# Designing a minibinder against CapF

The target is a bacterial protein, capsular polysaccharide assembling protein CapF C-terminal domain-containing protein.

Target sequence: MSHEILKPSFERNDERGHFQEVLNDGHWENLIRGSMKADAVMGNHYHKKTVIFFYISRGSATIKTVNVENGERDEFRVGTSQGVILKTNESHAIKFLEESDFIMLKSLRYDAADSDTFSFPVED

Starting binder sequence: QETEREREIKEQVKAYKQIKKLAKKYGLDFDELMQEKDDPTAALKKILAKLKGKPAAARKLKKLFSASGFDKSPQGKAIIAALKAILKQ

Predicted structure:
């Protein structure tokens, strides 16, 4: 199963600055923003109920996925101003190729008592 | 090389399902045990309660778990520690 690389739904550059509509779709309850060093890895886990939109505002990463139900795999690159949907029951590992800034949207609120995050290694 | 990696992934998913089925037989929810939490040792108490006095089950789970690479995470390491503790009794 392949992943579609998503780009901003709208973008504007003018004398005030740069504006991007990163995503204009879906239902989201949680927003995360961060920065990662080159060679850092996030993930090696999957979610049963949570859908993720992952977006790189600056930098790049390689993502490996394994569907934990049927073993289907994918491997792809996400660059600057690109994003991807990470699906339920799909273990993912995000390896940053360079210093990067990212945004992540999640379809469910974070709950420390029920993280909906289950370890399943796909990247060494 | 791609065929070998595909086989490895399919074996990992198969082992994951086998571990879940075996754990359920003894009243353990393997997904819950592998759920990421602030304290990865929470699983220790549950495993000790369910598998105390059942060394054959603990050995089989430990062998299957370690062979599948799931013992590398903090949750997996805690599970292995609990299984080893049962086997020393």

All structures and outcomes here are computed predictions, and none has been measured in an experiment.

## The second helix and the binder's loops

What happens with M to L at position 34, where the binder's backbone hydrogen bonds to the backbone of target S119? The candidate ranks lower than the starting design. It cannot be placed reliably on the target, so the contacts offer no explanation.

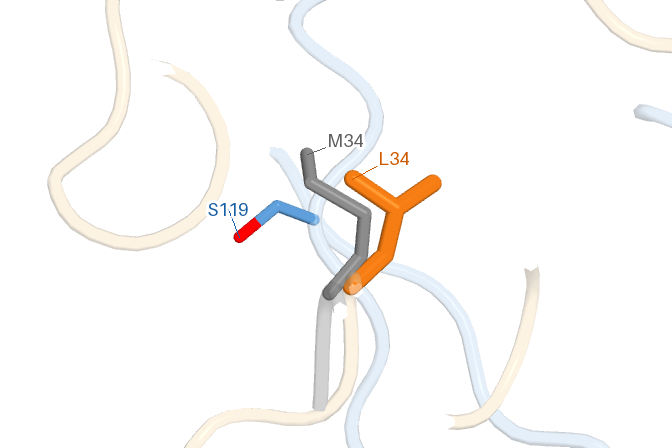
M to L at position 34 beside target S119, with the old side chain gray, the new one orange and the target blue. Here and below, any dashes link polar atoms that lie close in one sampled model; a bond that most other predictions lack is treated as absent in the text.

How about E to D at position 36 with D to P at position 38? Binder E36 hydrogen bonds to target H45 and, through its backbone, to S115 and T117, while D38 only grazes target Y110. The rank is about the same, and neither substitution is kept. D36 holds the backbone bonds but loses H45, probably because it is shorter, and P38 brushes target A112.

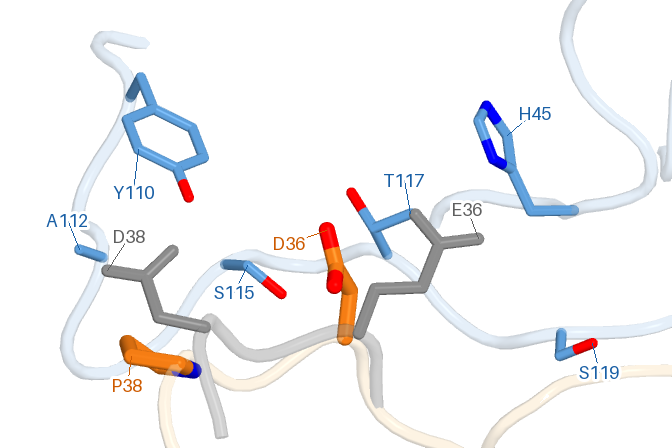
E to D at position 36 and D to P at position 38, with target H45, Y110, A112, S115 and T117.

Does E to D at position 2 matter, given that E2 only skims target R73? Predicted affinity is essentially unchanged, and the starting design remains the running best. D2 makes the same faint contact, so shortening this acid seems to have little to disturb.

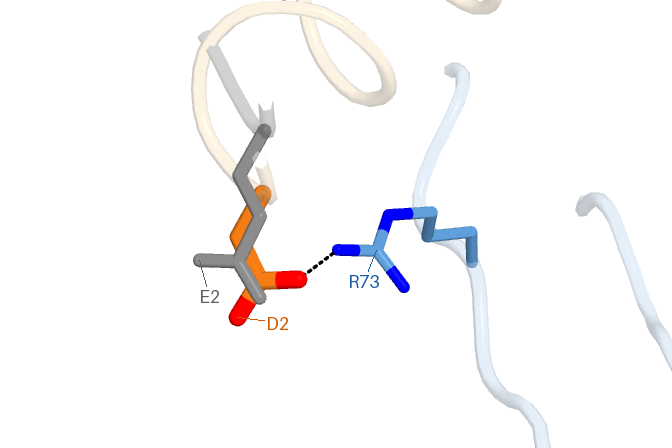
E to D at position 2, near target R73.

What does Q to L at position 35 do? Binder Q35 hydrogen bonds to target D114 and S115 and rests against F118. The candidate scores about level with the running best and is set aside. L35 lies against target D116 and F118, and this packing may make up for the missing hydrogen bonds.

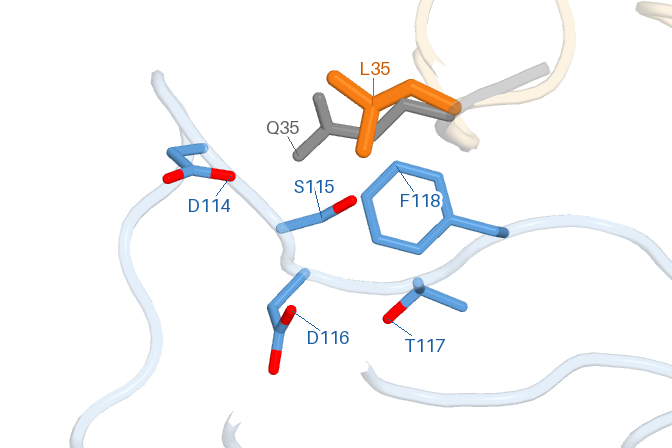
Q to L at position 35, with target D114 through F118.

## The first helix and the loop at position 35

What comes of pairing E to D at position 6 with Y to R at position 16? Binder E6 hardly reaches target R73, while Y16 hydrogen bonds to target Y46 and packs against it and F120. Predicted affinity rises, and both substitutions enter the running best. D6 forms a salt bridge with R73. R16 still engages Y46 and F120, and also lies against target V68 and hydrogen bonds to its backbone, a reach that suits a long, flexible hydrogen bond donor. Either substitution, or both, could account for the gain.

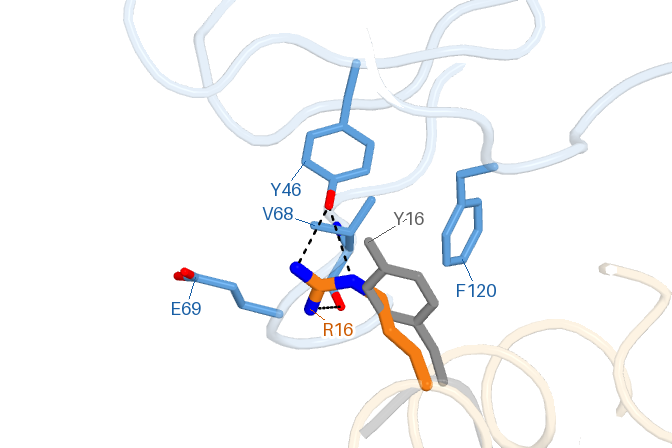
Y to R at position 16, with target Y46, V68, E69 and F120.

How does Q to F at position 35 fare, replacing the glutamine that bonds to target D114 and S115? It scores below the running best. F35 packs against target D114 and F118, but its ring cannot make those hydrogen bonds. Leucine gives them up without a clear penalty, so the likelier problem is a bulky, rigid ring beside a polar loop.

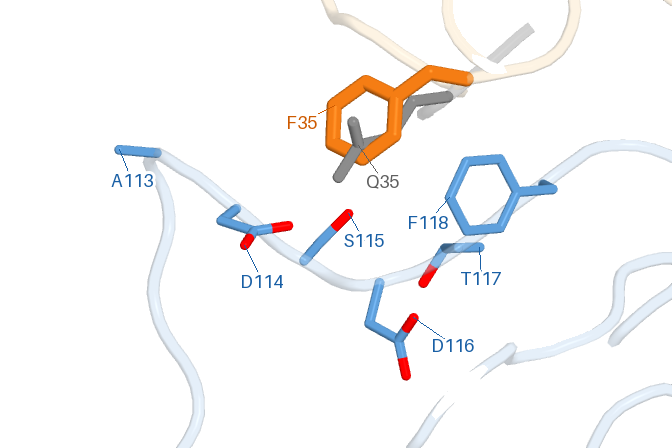
Q to F at position 35, with target A113 through F118.

What about I to E at position 9 together with K to T at position 17? Binder I9 sits against target V66, G71 and R73, and K17 hydrogen bonds to the backbone of target E69. The candidate ranks far lower, with no dependable model of the complex. Burying a charge against V66 could be costly, and threonine is probably too short to reach E69, but the two effects cannot be separated.

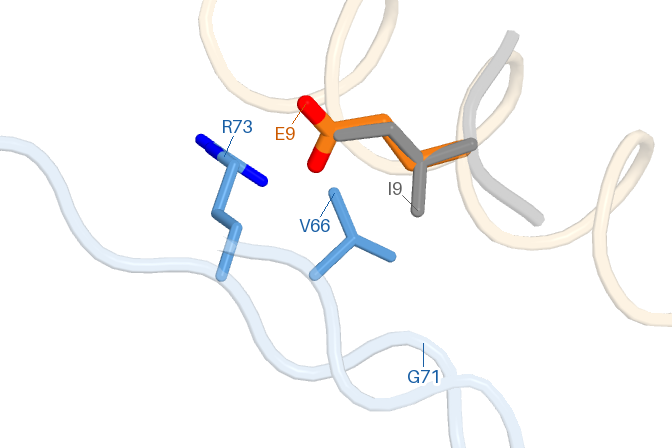
I to E at position 9, with target V66, G71 and R73.

Where does Q to F at position 12 land? Binder Q12 rests on target F120 and hydrogen bonds to the backbone of P121. Predicted affinity falls. F12 packs against both residues but gives up the hydrogen bond, and this ring's packing apparently does not repay the loss.

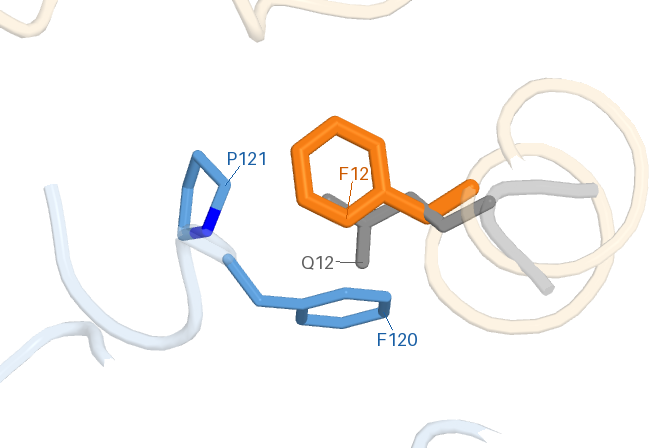
Q to F at position 12, with target F120 and P121.

What if Q to F at position 12 comes with E to L at position 2? In the running best, E2 forms a salt bridge with target R73, and Q12 contacts target F120 and P121. This pair also ranks lower than the running best. L2 finds no stable contact, while F12 packs as before. The lost salt bridge may contribute, though phenylalanine alone already lowers the rank.

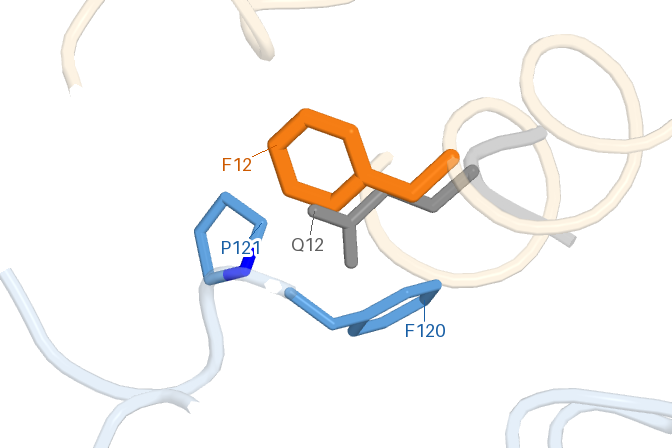
Q to F at position 12, beside target F120 and P121.

## Charged and aromatic patches facing the helices

What is the effect of R to W at position 5 with M to Y at position 34? Binder R5 sits near the like charges of target K64 and R73 and hydrogen bonds to the backbone of V122. M34 has its backbone bond to target S119. The candidate scores below the running best. W5 packs against K64 and R73, and Y34 keeps the backbone bond, but binder E2 loses its salt bridge with R73 and I9 its packing there. These losses and the missing V122 bond may outweigh any relief from repulsion, though neither substitution can be singled out.

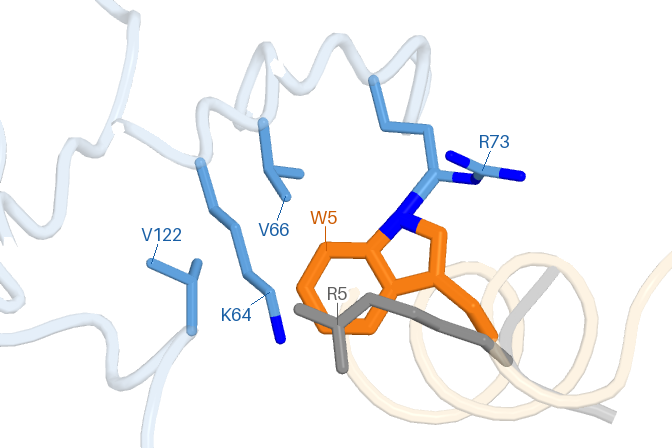
R to W at position 5, with target K64, V66, R73 and V122.

How does the interface respond to D to W at position 31? Binder D31 forms a salt bridge with target K48, hydrogen bonds to Y46 and touches F118. Predicted affinity falls. W31 still packs against K48 and F118 but makes neither polar interaction, which suggests that complementing the lysine's charge matters more here than adding surface.

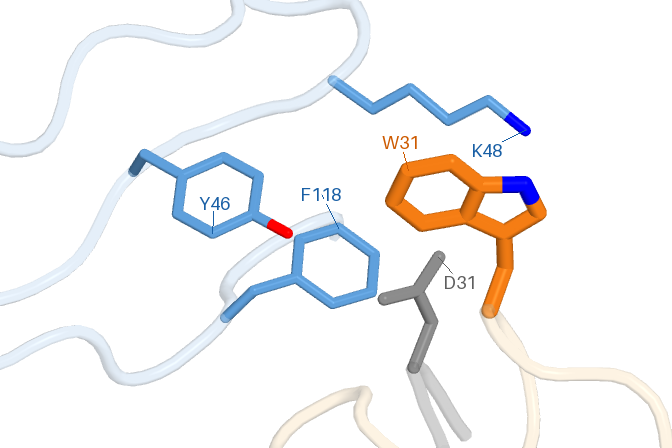
D to W at position 31, with target Y46, K48 and F118.

And Q to W at position 12, replacing the glutamine that rests on target F120 and bonds to P121? This candidate ranks higher and becomes the running best. Like phenylalanine, W12 packs against F120 and P121 without the hydrogen bond. The contacts alone do not explain the difference, but the larger indole may cover enough of this nonpolar patch to make the trade worthwhile.

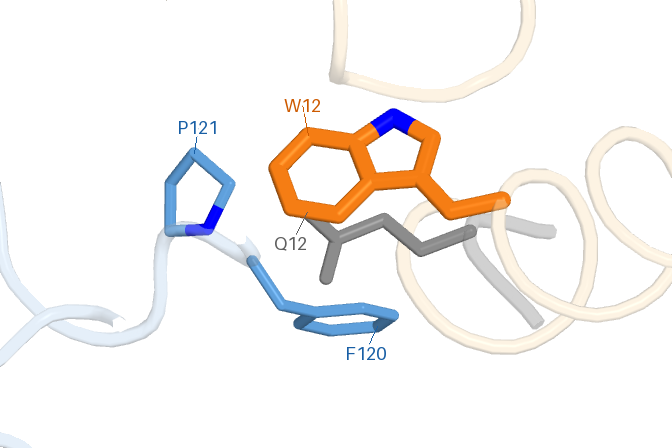
Q to W at position 12, with target F120 and P121.

What follows from E to L at position 2 plus Q to E at position 35? E2 now only brushes target R73, while Q35 packs against target D114 and F118 and bonds to the backbone of D116. The pair ranks lower. L2 has no lasting contact. E35 hydrogen bonds to target S115 and D116 but brings a negative charge close to D114. Repulsion is a plausible cause, although L2 may share the blame.

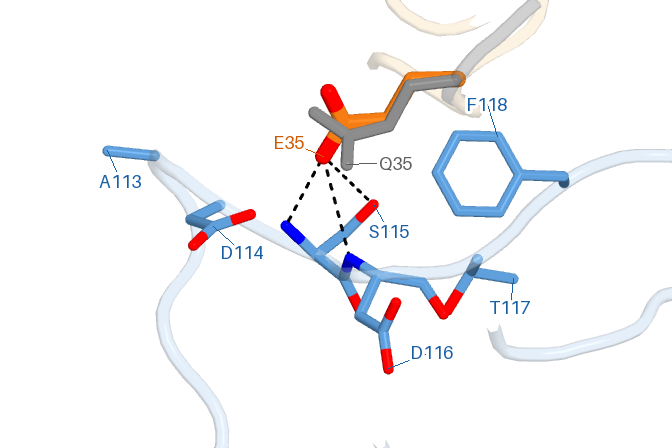
Q to E at position 35, with target A113 through F118.

How do E to Q at position 2 and V to F at position 13 fare together? E2 skims target R73, and V13 packs against target F120 in the running best. Predicted affinity falls sharply. Q2 stays at the fringe, while F13 lies along target V68 through G71 and binder I9 loses its contact with G71. Crowding by the larger ring seems the likelier cause, though it is not tested alone.

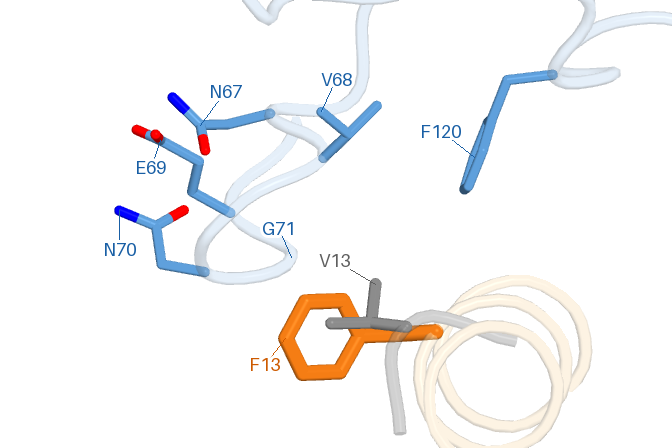
V to F at position 13, with target N67 through G71 and F120.

## The loops facing target P121 and H45

What does G to N at position 69 change, where the binder's glycine makes only glancing contact with target P121? The candidate scores far above the running best and replaces it. N69 packs against P121 and hydrogen bonds to its backbone. The small amide probably suits this site because it can donate to the proline's carbonyl while filling space that glycine leaves empty.

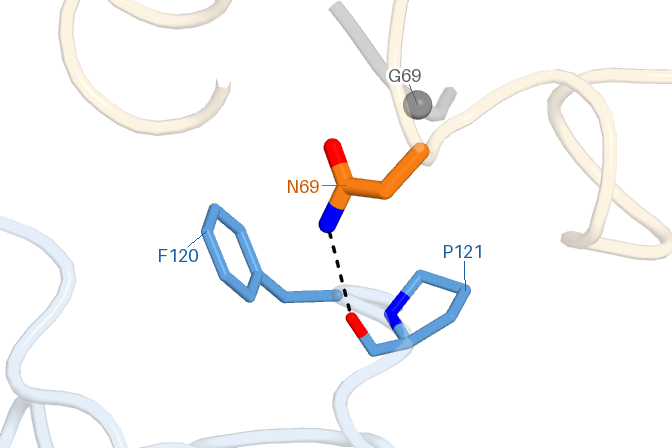
G to N at position 69, with target F120 and P121.

What happens with E to L at position 36, where the glutamate hydrogen bonds to target H45 and packs against H45 and T117? The candidate ranks far lower. L36 retains the packing and the backbone bonds but cannot hydrogen bond to H45. Aspartate, tried alongside P38 in an earlier design, loses that bond with little effect, so the cost may come from replacing an acid with a nonpolar group.

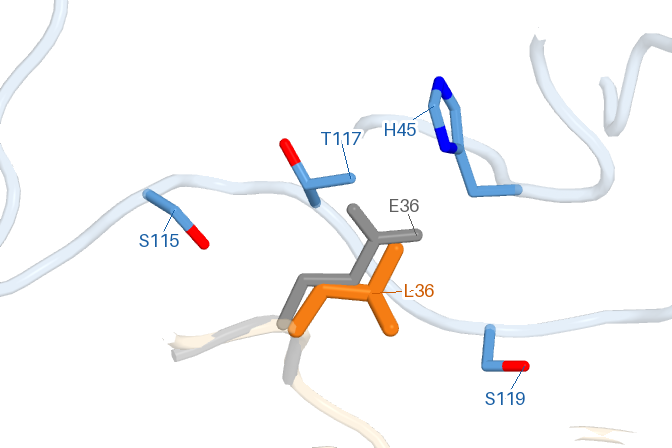
E to L at position 36, with target H45, S115, T117 and S119.

How about N to F at position 69, where asparagine both touches and hydrogen bonds to target P121? Predicted affinity falls steeply, and N69 stays. F69 keeps the packing without the bond, and binder K72 loses its own contact with P121. This suggests that the site rewards a compact hydrogen bond donor more than bulk.

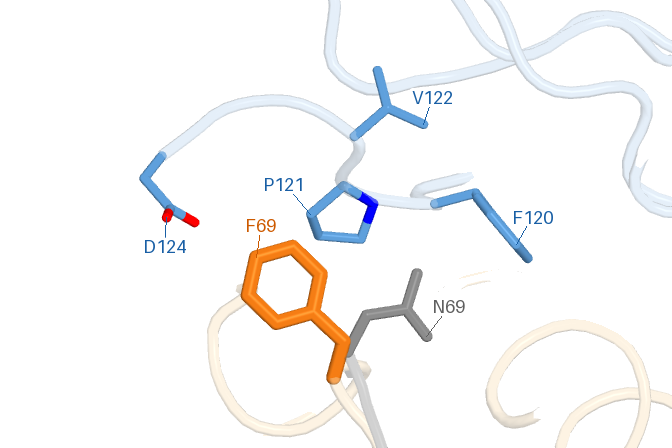
N to F at position 69, with target F120, P121, V122 and D124.

## The whole interface

The best design overall carries E to D at position 6, Q to W at position 12, Y to R at position 16 and G to N at position 69. It ranks far higher than the starting design, and its interface is predicted with confidence.

Final binder sequence: QETERDREIKEWVKARKQIKKLAKKYGLDFDELMQEKDDPTAALKKILAKLKGKPAAARKLKKLFSASNFDKSPQGKAIIAALKAILKQ

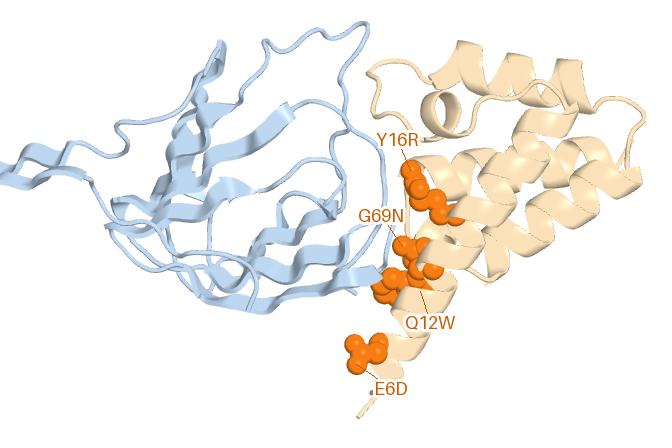
The final complex, with the target pale blue, the binder pale orange and the side chains that differ from the start as orange spheres.

The predictions favor a binder that meets target F120, P121 and V122 with both packing and hydrogen bonding: tryptophan at position 12 for a broad nonpolar face, and asparagine at position 69 to reach the backbone. Each helps as a single substitution, and phenylalanine does poorly at both sites.

Along the first helix, they favor D6 opposite target R73 together with R16 reaching target Y46, V68 and F120, a benefit shown only for the pair. The best design also keeps the aliphatic I9 and V13 against target V66 and V68, and the long K17 at the backbone of target E69. In the second helix and the loop after it, the predictions favor an acid at position 31 for target K48, methionine at 34, glutamine at 35 (with leucine tolerated) and an acid at 36 beside target H45.

They disfavor replacing the acids at binder positions 31 and 36 with nonpolar side chains, and placing leucine at 34 or phenylalanine at 35. Acids at 9 or 35 and large rings at 5 or 13 also look unfavorable, though that evidence comes only from paired substitutions.